# Shaping a minibinder for acyl-homoserine-lactone synthase

A phenylalanine on one helix of the target, acyl-homoserine-lactone synthase from Aliivibrio fischeri, offers a nonpolar surface close to positively charged arginines. A 63-residue minibinder covers it and lays a strand alongside one of the target's own.

Target sequence: MAVMIKKSDFLGIPSEEYRGILSLRYQVFKRRLEWDLVSEDNLESDEYDNSNAEYIYACDDAEEVNGCWRLLPTTGDYMLKTVFPELLGDQVAPRDPNIVELSRFAVGKNSSKINNSASEITMKLFQAIYKHAVSQGITEYVTVTSIAIERFLKRIKVPCHRIGDKEIHLLGNTRSVVLSMPINDQFRKAVSN

Starting binder: QDYFLTYNMYFYFDEESEDDSEEGKKNKELGRLFRRAVEEDSDESLYEFLKLFFGDNIEIVED

Backbone model:
């Protein structure tokens, strides 16, 4: 049994697949990080899960979700602009139909029913955002993430560089930066087997 | 500010599993390595994580 990579917007996503994304996010972010909040139904969502959001995700025939990305247009509200503007320094938050924010990347293989490894699902998801960007005319992704993930991207050759004030910010317990991930030939090569 | 939002990219590995198989042991080690990479900013732990996670399927850049 193999996963399929799917793309849905918030308004059109089938209910069970949406719950699968939120359940995976709960496992990865909320429970894993020992947050104090009690979540009913063990689902993790936030205010950016709204009619502007798109999701690219790995889903099996039983509607189990094993990996996901959330995509937010920079032409509306997104996390760098509205939650973490201090990372921008004096720069203005990007507002461009060709620039999209990535957030909530999560991978977790909970089912022995699928043959795909977590690393295969990870690379399929990186390939999927590359292909999505080419099809939509997106020229770069932006994201707020840990310096561990910055090193992750560099070591697998996914192109990235710091933007904003380019400083490391302690956000909660996580040393974080703002990255741009340009859609270019290096990205294509990194996600092409 | 809601600092839960700073964890934008992460992986789930069942570190508390009682699975003693090779896959179970691999998942526990992956979880330990990645957690150290994030919490201690350990480049060495991240490199070892990537080598175990991807095996020979992806070239992992050194340094």
């Amino acid at each position: 049994m193999a996963v399929m990579i799917k793309k849905s917007d918030f308004l059109g996503i089938p209910s069970e697949e949406y719950r699968g994304i939120l359940s995976l996010r709960y496992q990865v972010f909320k429970r894993r990080l020992e947050w104090d909040l009690v979540s009913e139904d063990n689902l993790e969502s936030d205010e950016y899960d709204n009619s502007n959001a798109e999701y690219i995700y790995a889903c099996d025939d039983a509607e189990e979700v094993n990996g996901c990305w959330r995509l937010l247009p920079t032409t509306g509200d997104y996390m760098l602009k509205t939650v973490f503007p201090e990372l921008l320094g004096d720069q203005v938050a990007p507002r461009d139909p060709n620039i999209v924010e990535l957030s909530r990347f999560a991978v977790g293989k909970n089912s022995s029913k699928i043959n795909n490894s977590a690393s295969e699902i990870t690379m399929k998801l990186f390939q999927a955002i590359y292909k999505h960007a080419v099809s939509q005319g997106i020229t770069e992704y932006v994201t707020v993430t840990s310096i561990a993930i910055e090193r992750f991207l560099k070591r697998i050759k996914v192109p990235c560089h710091r933007i904003g004030d380019k400083e490391i910010h302690l956000l909660g317990n996580t040393r974080s930066v703002v990255l741009s991930m340009p859609i270019n030939d290096q990205f294509r090569k990194a996600v092409s087997n | 500010q809601d600092y839960f939002l700073t964890y934008n990219m992460y992986f789930y590995f069942d570190e508390e599993s009682e699975d003693d198989s090779e896959e179970g042991k691999k998942n526990k080690e992956l979880g330990r390595l990645f957690r150290r990479a994030v919490e201690e900013d350990s480049d060495e732990s991240l490199y070892e994580f990537l080598k175990l996670f991807f095996g020979d399927n992806i070239e992992i850049v050194e340094d």

That phenylalanine is target F152. All structures and outcomes here are computed rather than measured, with each effect resting on how a structure prediction rates the interface. Each candidate makes swaps in the incumbent, the best design so far.

## Candidate 1

Q: What do D2M, F53Y and V61Y do to the starting binder?

A: They are predicted to weaken binding, so the starting design stays. Binder Y53 keeps the old ring's packing and adds hydrogen bonds to target A118 and T122. M2 reaches target W35, and Y61 repeats valine's contacts. Binder L5 and Y7 lose some packing, but the contacts single out no cause.

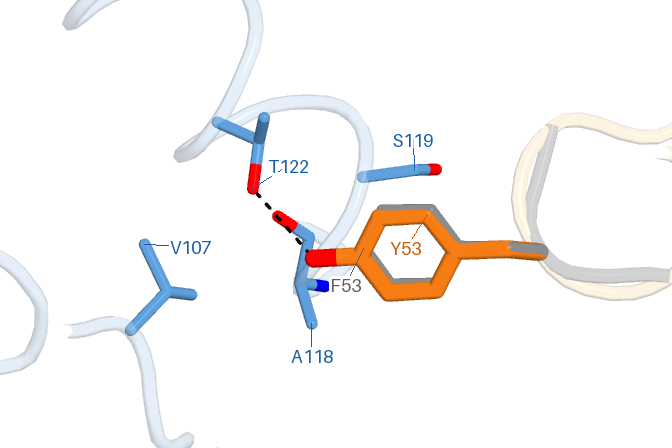
F53Y is shown with the old side chain gray, the new one orange, and target A118, S119 and T122 blue. In every panel, a dashed line is a polar contact in that particular model; only those that persist from model to model count as bonds in the text.

## Candidate 2

Q: How does the binder fare with F4Y, F11I and R36L?

A: Predicted binding strengthens, making this the incumbent. On the binder's strand, I11 still meets target F105, V107 and F152 but gives up T122. Position 4 leaves target W35, and position 36 has no lasting contact before or after. A smaller, branched side chain may suit the strand, though no swap is tested alone.

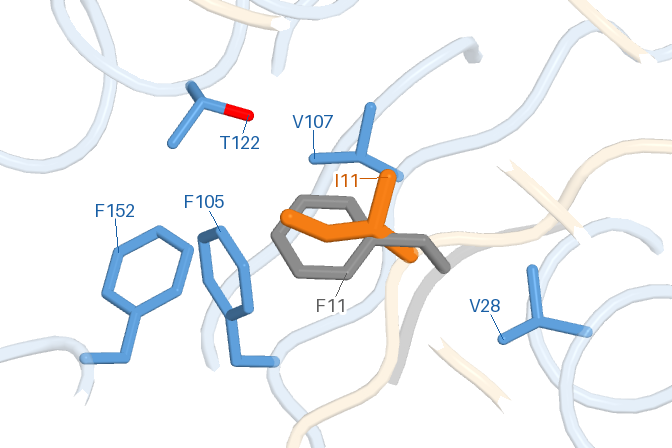
F11I appears among target F105, V107, T122 and F152.

## Candidate 3

Q: What follows from Q1Y and Y3Q in the binder's opening loop?

A: Predicted binding is about the same, and the incumbent stays. Both positions had little or no contact. Now Y1 hydrogen-bonds to target V83 and E86, and Q3 lies against target L33, W35 and N173, yet these additions bring no clear benefit.

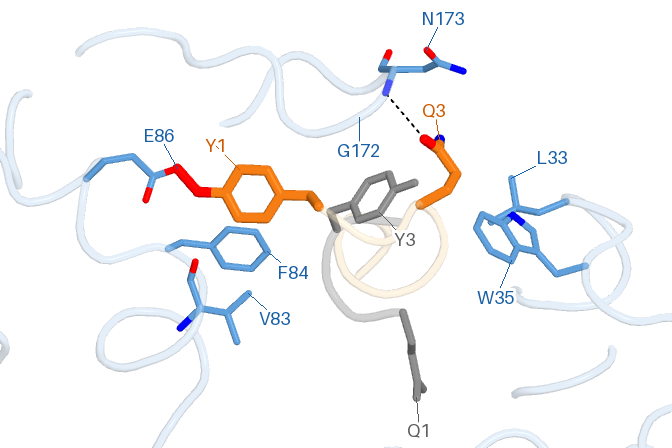
Q1Y and Y3Q appear near target W35, V83, E86 and N173, with the old binder overlaid on the new pose.

## Candidate 4

Q: What happens when Y12F removes a hydroxyl from the binder's strand?

A: The swap is predicted to weaken binding and is dropped. F12 keeps the backbone pairing with target V107 and the packing against V28, but loses target Q27. The hydroxyl may help seat the ring beside that polar residue.

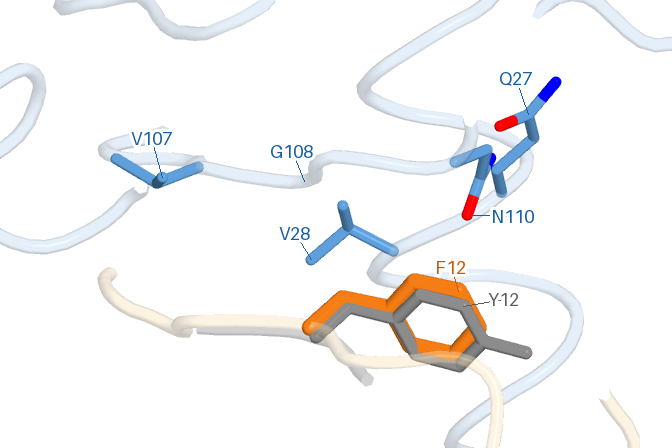
Y12F is drawn with target Q27, V28 and V107.

## Candidate 5

Q: How do Y4F, I11F and D43N compare with the incumbent?

A: Together they weaken predicted binding, and none is kept. Binder F4 finds target F29, K30 and R32, while F11 regains target T122. N43 trades a salt bridge with target R155 for a neutral hydrogen bond. The lost charge could matter, as could either restored phenylalanine.

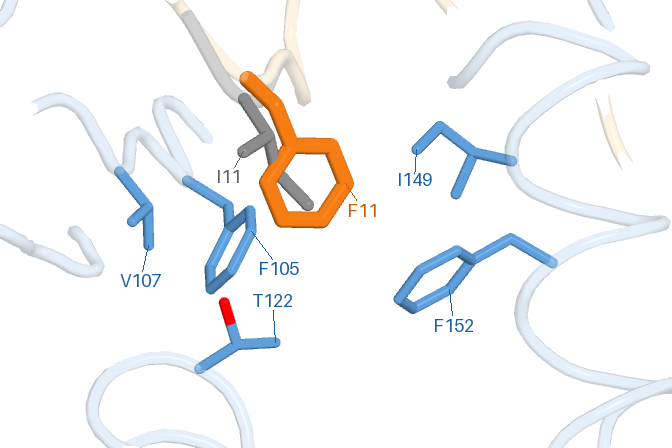
I11F is shown with target F105, V107, T122 and F152.

## Candidate 6

Q: What is the effect of Y7E, just before the binder's strand?

A: It is predicted to strengthen binding and joins the incumbent. The tyrosine only grazed target R104. Glutamate forms a salt bridge with target R32, hydrogen-bonds to T174 and rests against F29 and L33, while its backbone bonds to R104. It probably suits this spot by combining a short nonpolar stem with a charged tip that reaches polar partners.

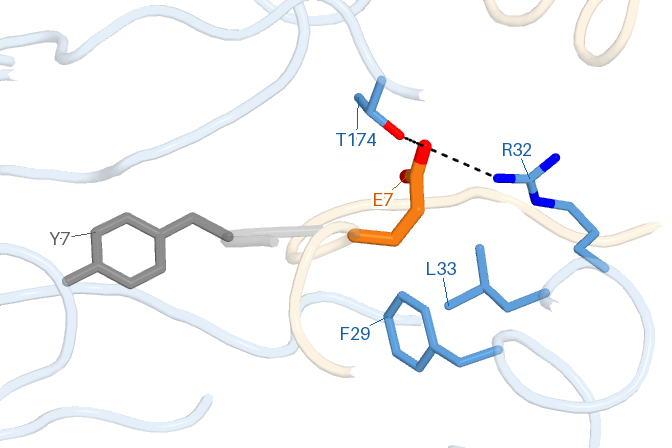
Y7E appears beside target F29, R32, L33 and T174, with the old binder overlaid on the new pose.

## Candidate 7

Q: What comes of combining Y4F with E7Y?

A: Modelled binding weakens, so the incumbent stands. Binder Y7 still hydrogen-bonds to target T174 but cannot form the salt bridge with R32. Position 4 shifts from target D36 to L33 and E44. The result fits a preference for glutamate at position 7, although Y4F may contribute.

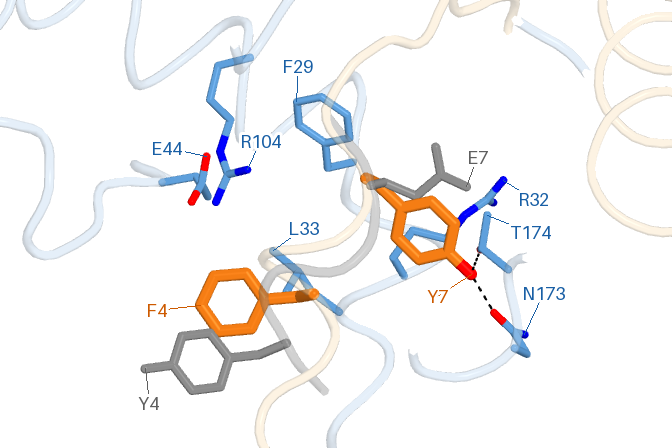
E7Y and Y4F are drawn with target R32, L33, E44 and T174.

## Candidate 8

Q: What do Y47L and L50M change in the binder's second helix?

A: They are predicted to strengthen binding slightly, and both are carried forward. As before, both positions touch target R155, and position 50 also meets target F152. Binder E59 loses its salt bridge to target K157. Flexible methionine may fit more comfortably, but the contacts do not explain the gain.

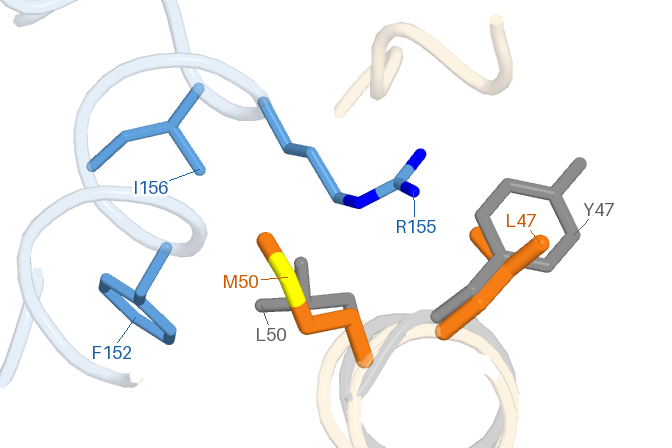
L50M and Y47L sit beside target F152, R155 and I156.

## Candidate 9

Q: Where do D41W and F53N leave the design?

A: Predicted binding is far weaker, and the swaps are discarded. In the incumbent, D41 forms a salt bridge with target R175, and F53 covers target A118, S119 and T122. The candidate cannot be placed reliably, so its contacts are unknown. Removing the charge, the ring or both may be responsible.

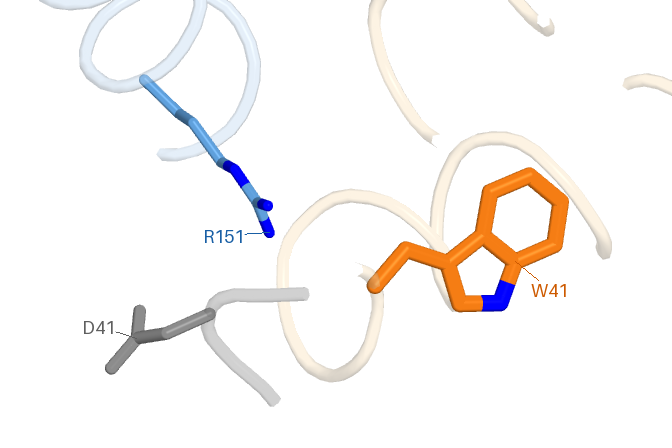
D41W appears near target R151, with the old binder overlaid on the new pose.

## Candidate 10

Q: What about M9T, Y10Q and D43W?

A: This set is predicted to weaken binding greatly and is not kept. Binder T9 gains hydrogen bonds but loses methionine's packing against target T143, T145 and I149. Q10 loses target R32 and the backbone pairing with V107, and W43 forfeits the salt bridge to target R155. Poorer filling along the strand and the missing charge are both plausible causes.

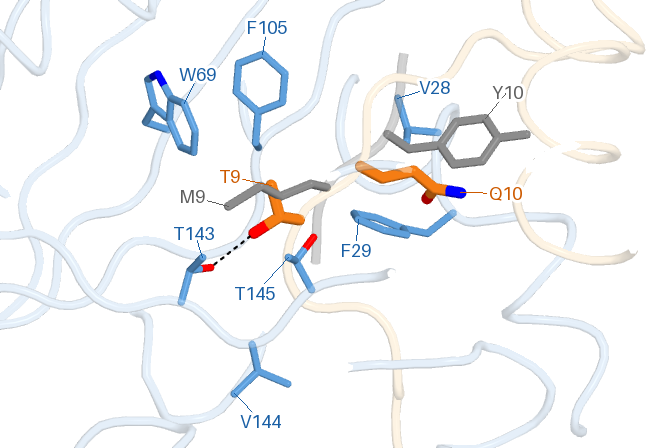
M9T and Y10Q are shown with target V28, F29, W69, F105 and T143.

## Candidate 11

Q: How do F13W and I58M affect the interface?

A: Binding is expected to weaken, leaving the incumbent in place. The larger ring at binder position 13 still touches only target A118, while M58 loses isoleucine's contact with target M123. Binder I11 also slips off target F152, so reduced nonpolar packing may be the cost.

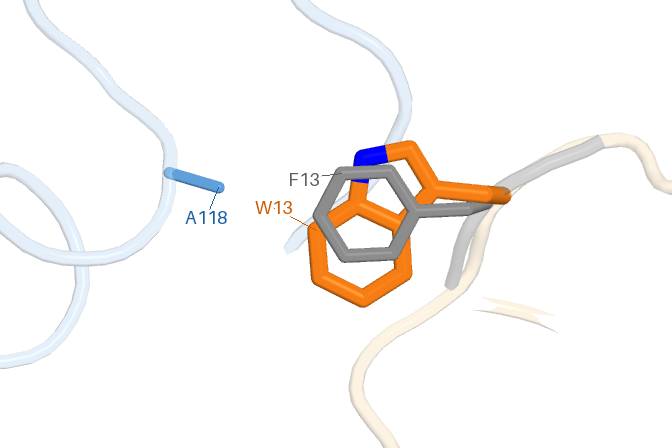
F13W is drawn beside target A118.

## Candidate 12

Q: What results from T6P, I11F and F53L?

A: They weaken computed binding and are set aside. Binder P6, which cannot donate a hydrogen bond, loses threonine's bond to the backbone of target L171. F11 adds target F105, T122 and I149, while L53 lets go of T122. Phenylalanine at position 11 again accompanies a setback, though never as a lone swap.

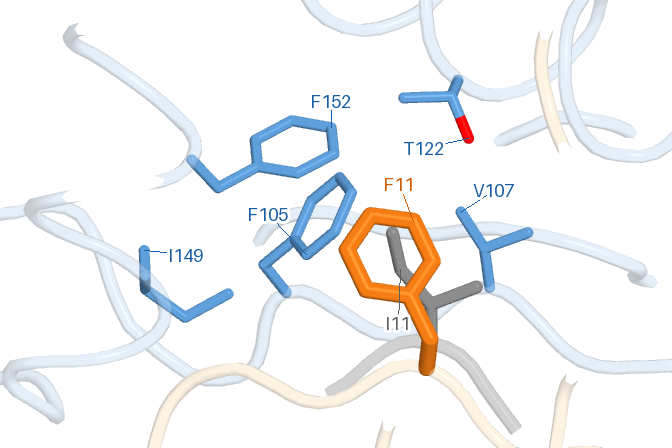
I11F appears with target F105, V107, T122, I149 and F152.

## Candidate 13

Q: What does D2S do near the binder's N-terminus?

A: Predicted binding holds roughly level, and the incumbent remains. A glancing contact with target W35 gives way to one with L37. Binder E7 also loses its salt bridge to target R32, suggesting that glutamate's value goes beyond that charge pair.

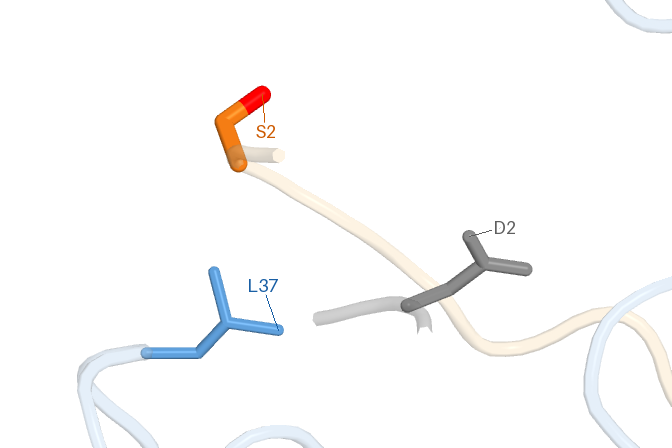
D2S appears near target L37, with the old binder overlaid on the new pose.

## Candidate 14

Q: How does the binder's opening loop respond to L5F?

A: There is little change in predicted binding, so leucine stays. F5 keeps target F29, E44 and R104 and exchanges W35 for L33. This spot seems to accept either nonpolar side chain.

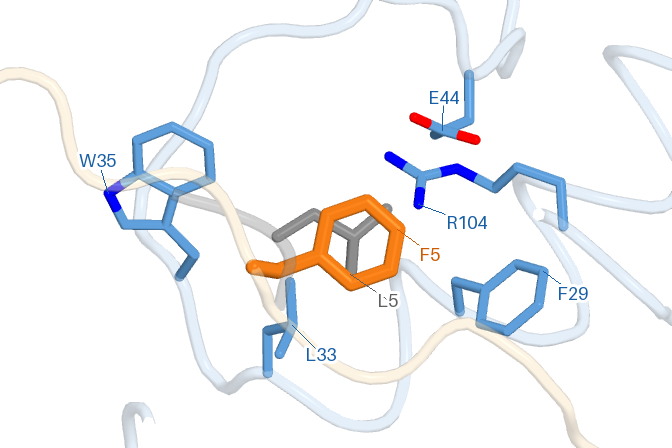
L5F is shown among target F29, L33, W35, E44 and R104.

## Candidate 15

Q: What happens with Y10D, M50W and F54I?

A: Modelled binding weakens sharply, and the incumbent is retained. Binder D10 gains salt bridges to target R31 and R32, and W50 adds target I156. However, I54 loses the old ring's contacts with target S119, M123, F152 and I156, and binder I11 leaves target V107 and F152. The new charge pairs apparently cannot make up for the disrupted packing.

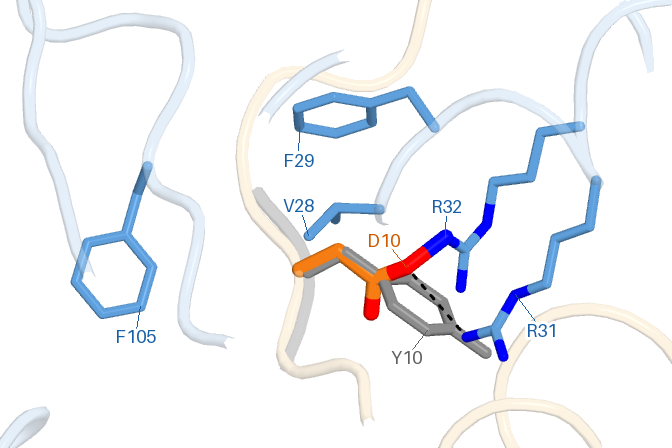
Y10D is drawn with target V28, F29, R31, R32 and F105.

## The resulting design and what the target wants

Candidate 8 is the best overall, carrying F4Y, Y7E, F11I, R36L, Y47L and L50M. It is predicted to bind far more strongly than the start, with a confidently modelled interface.

Final binder: QDYYLTENMYIYFDEESEDDSEEGKKNKELGRLFRLAVEEDSDESLLEFMKLFFGDNIEIVED

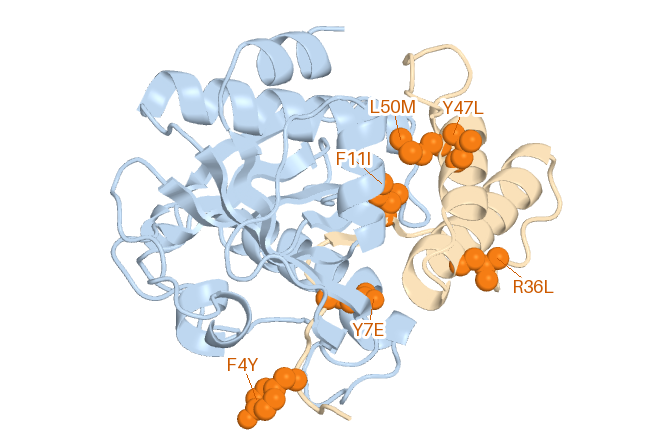
The final complex has the target in pale blue and the binder in pale orange, with side chains that differ from the start as orange spheres.

The predictions favor a binder strand whose backbone pairs with target F105 and V107. Along it, they favor nonpolar M9 reaching target W69, compact I11 against target F152, and tyrosines at positions 10 and 12 beside target V28. Just before the strand, they prefer glutamate at position 7, near target R32 and T174.

In the binder's second helix, the favored design sets L46, M50 and F54 against target F152, with F53 over target A118 and T122. Acidic binder residues D41 and D43 meet target R175 and R155, respectively.

The predictions argue against shrinking the aromatic anchors, making M9 or F53 polar, or removing those acids. Only the preferences for binder E7 and Y12 come from single swaps, so the rest are less certain. Extra contacts at the binder's N-terminal tip offer little predicted benefit.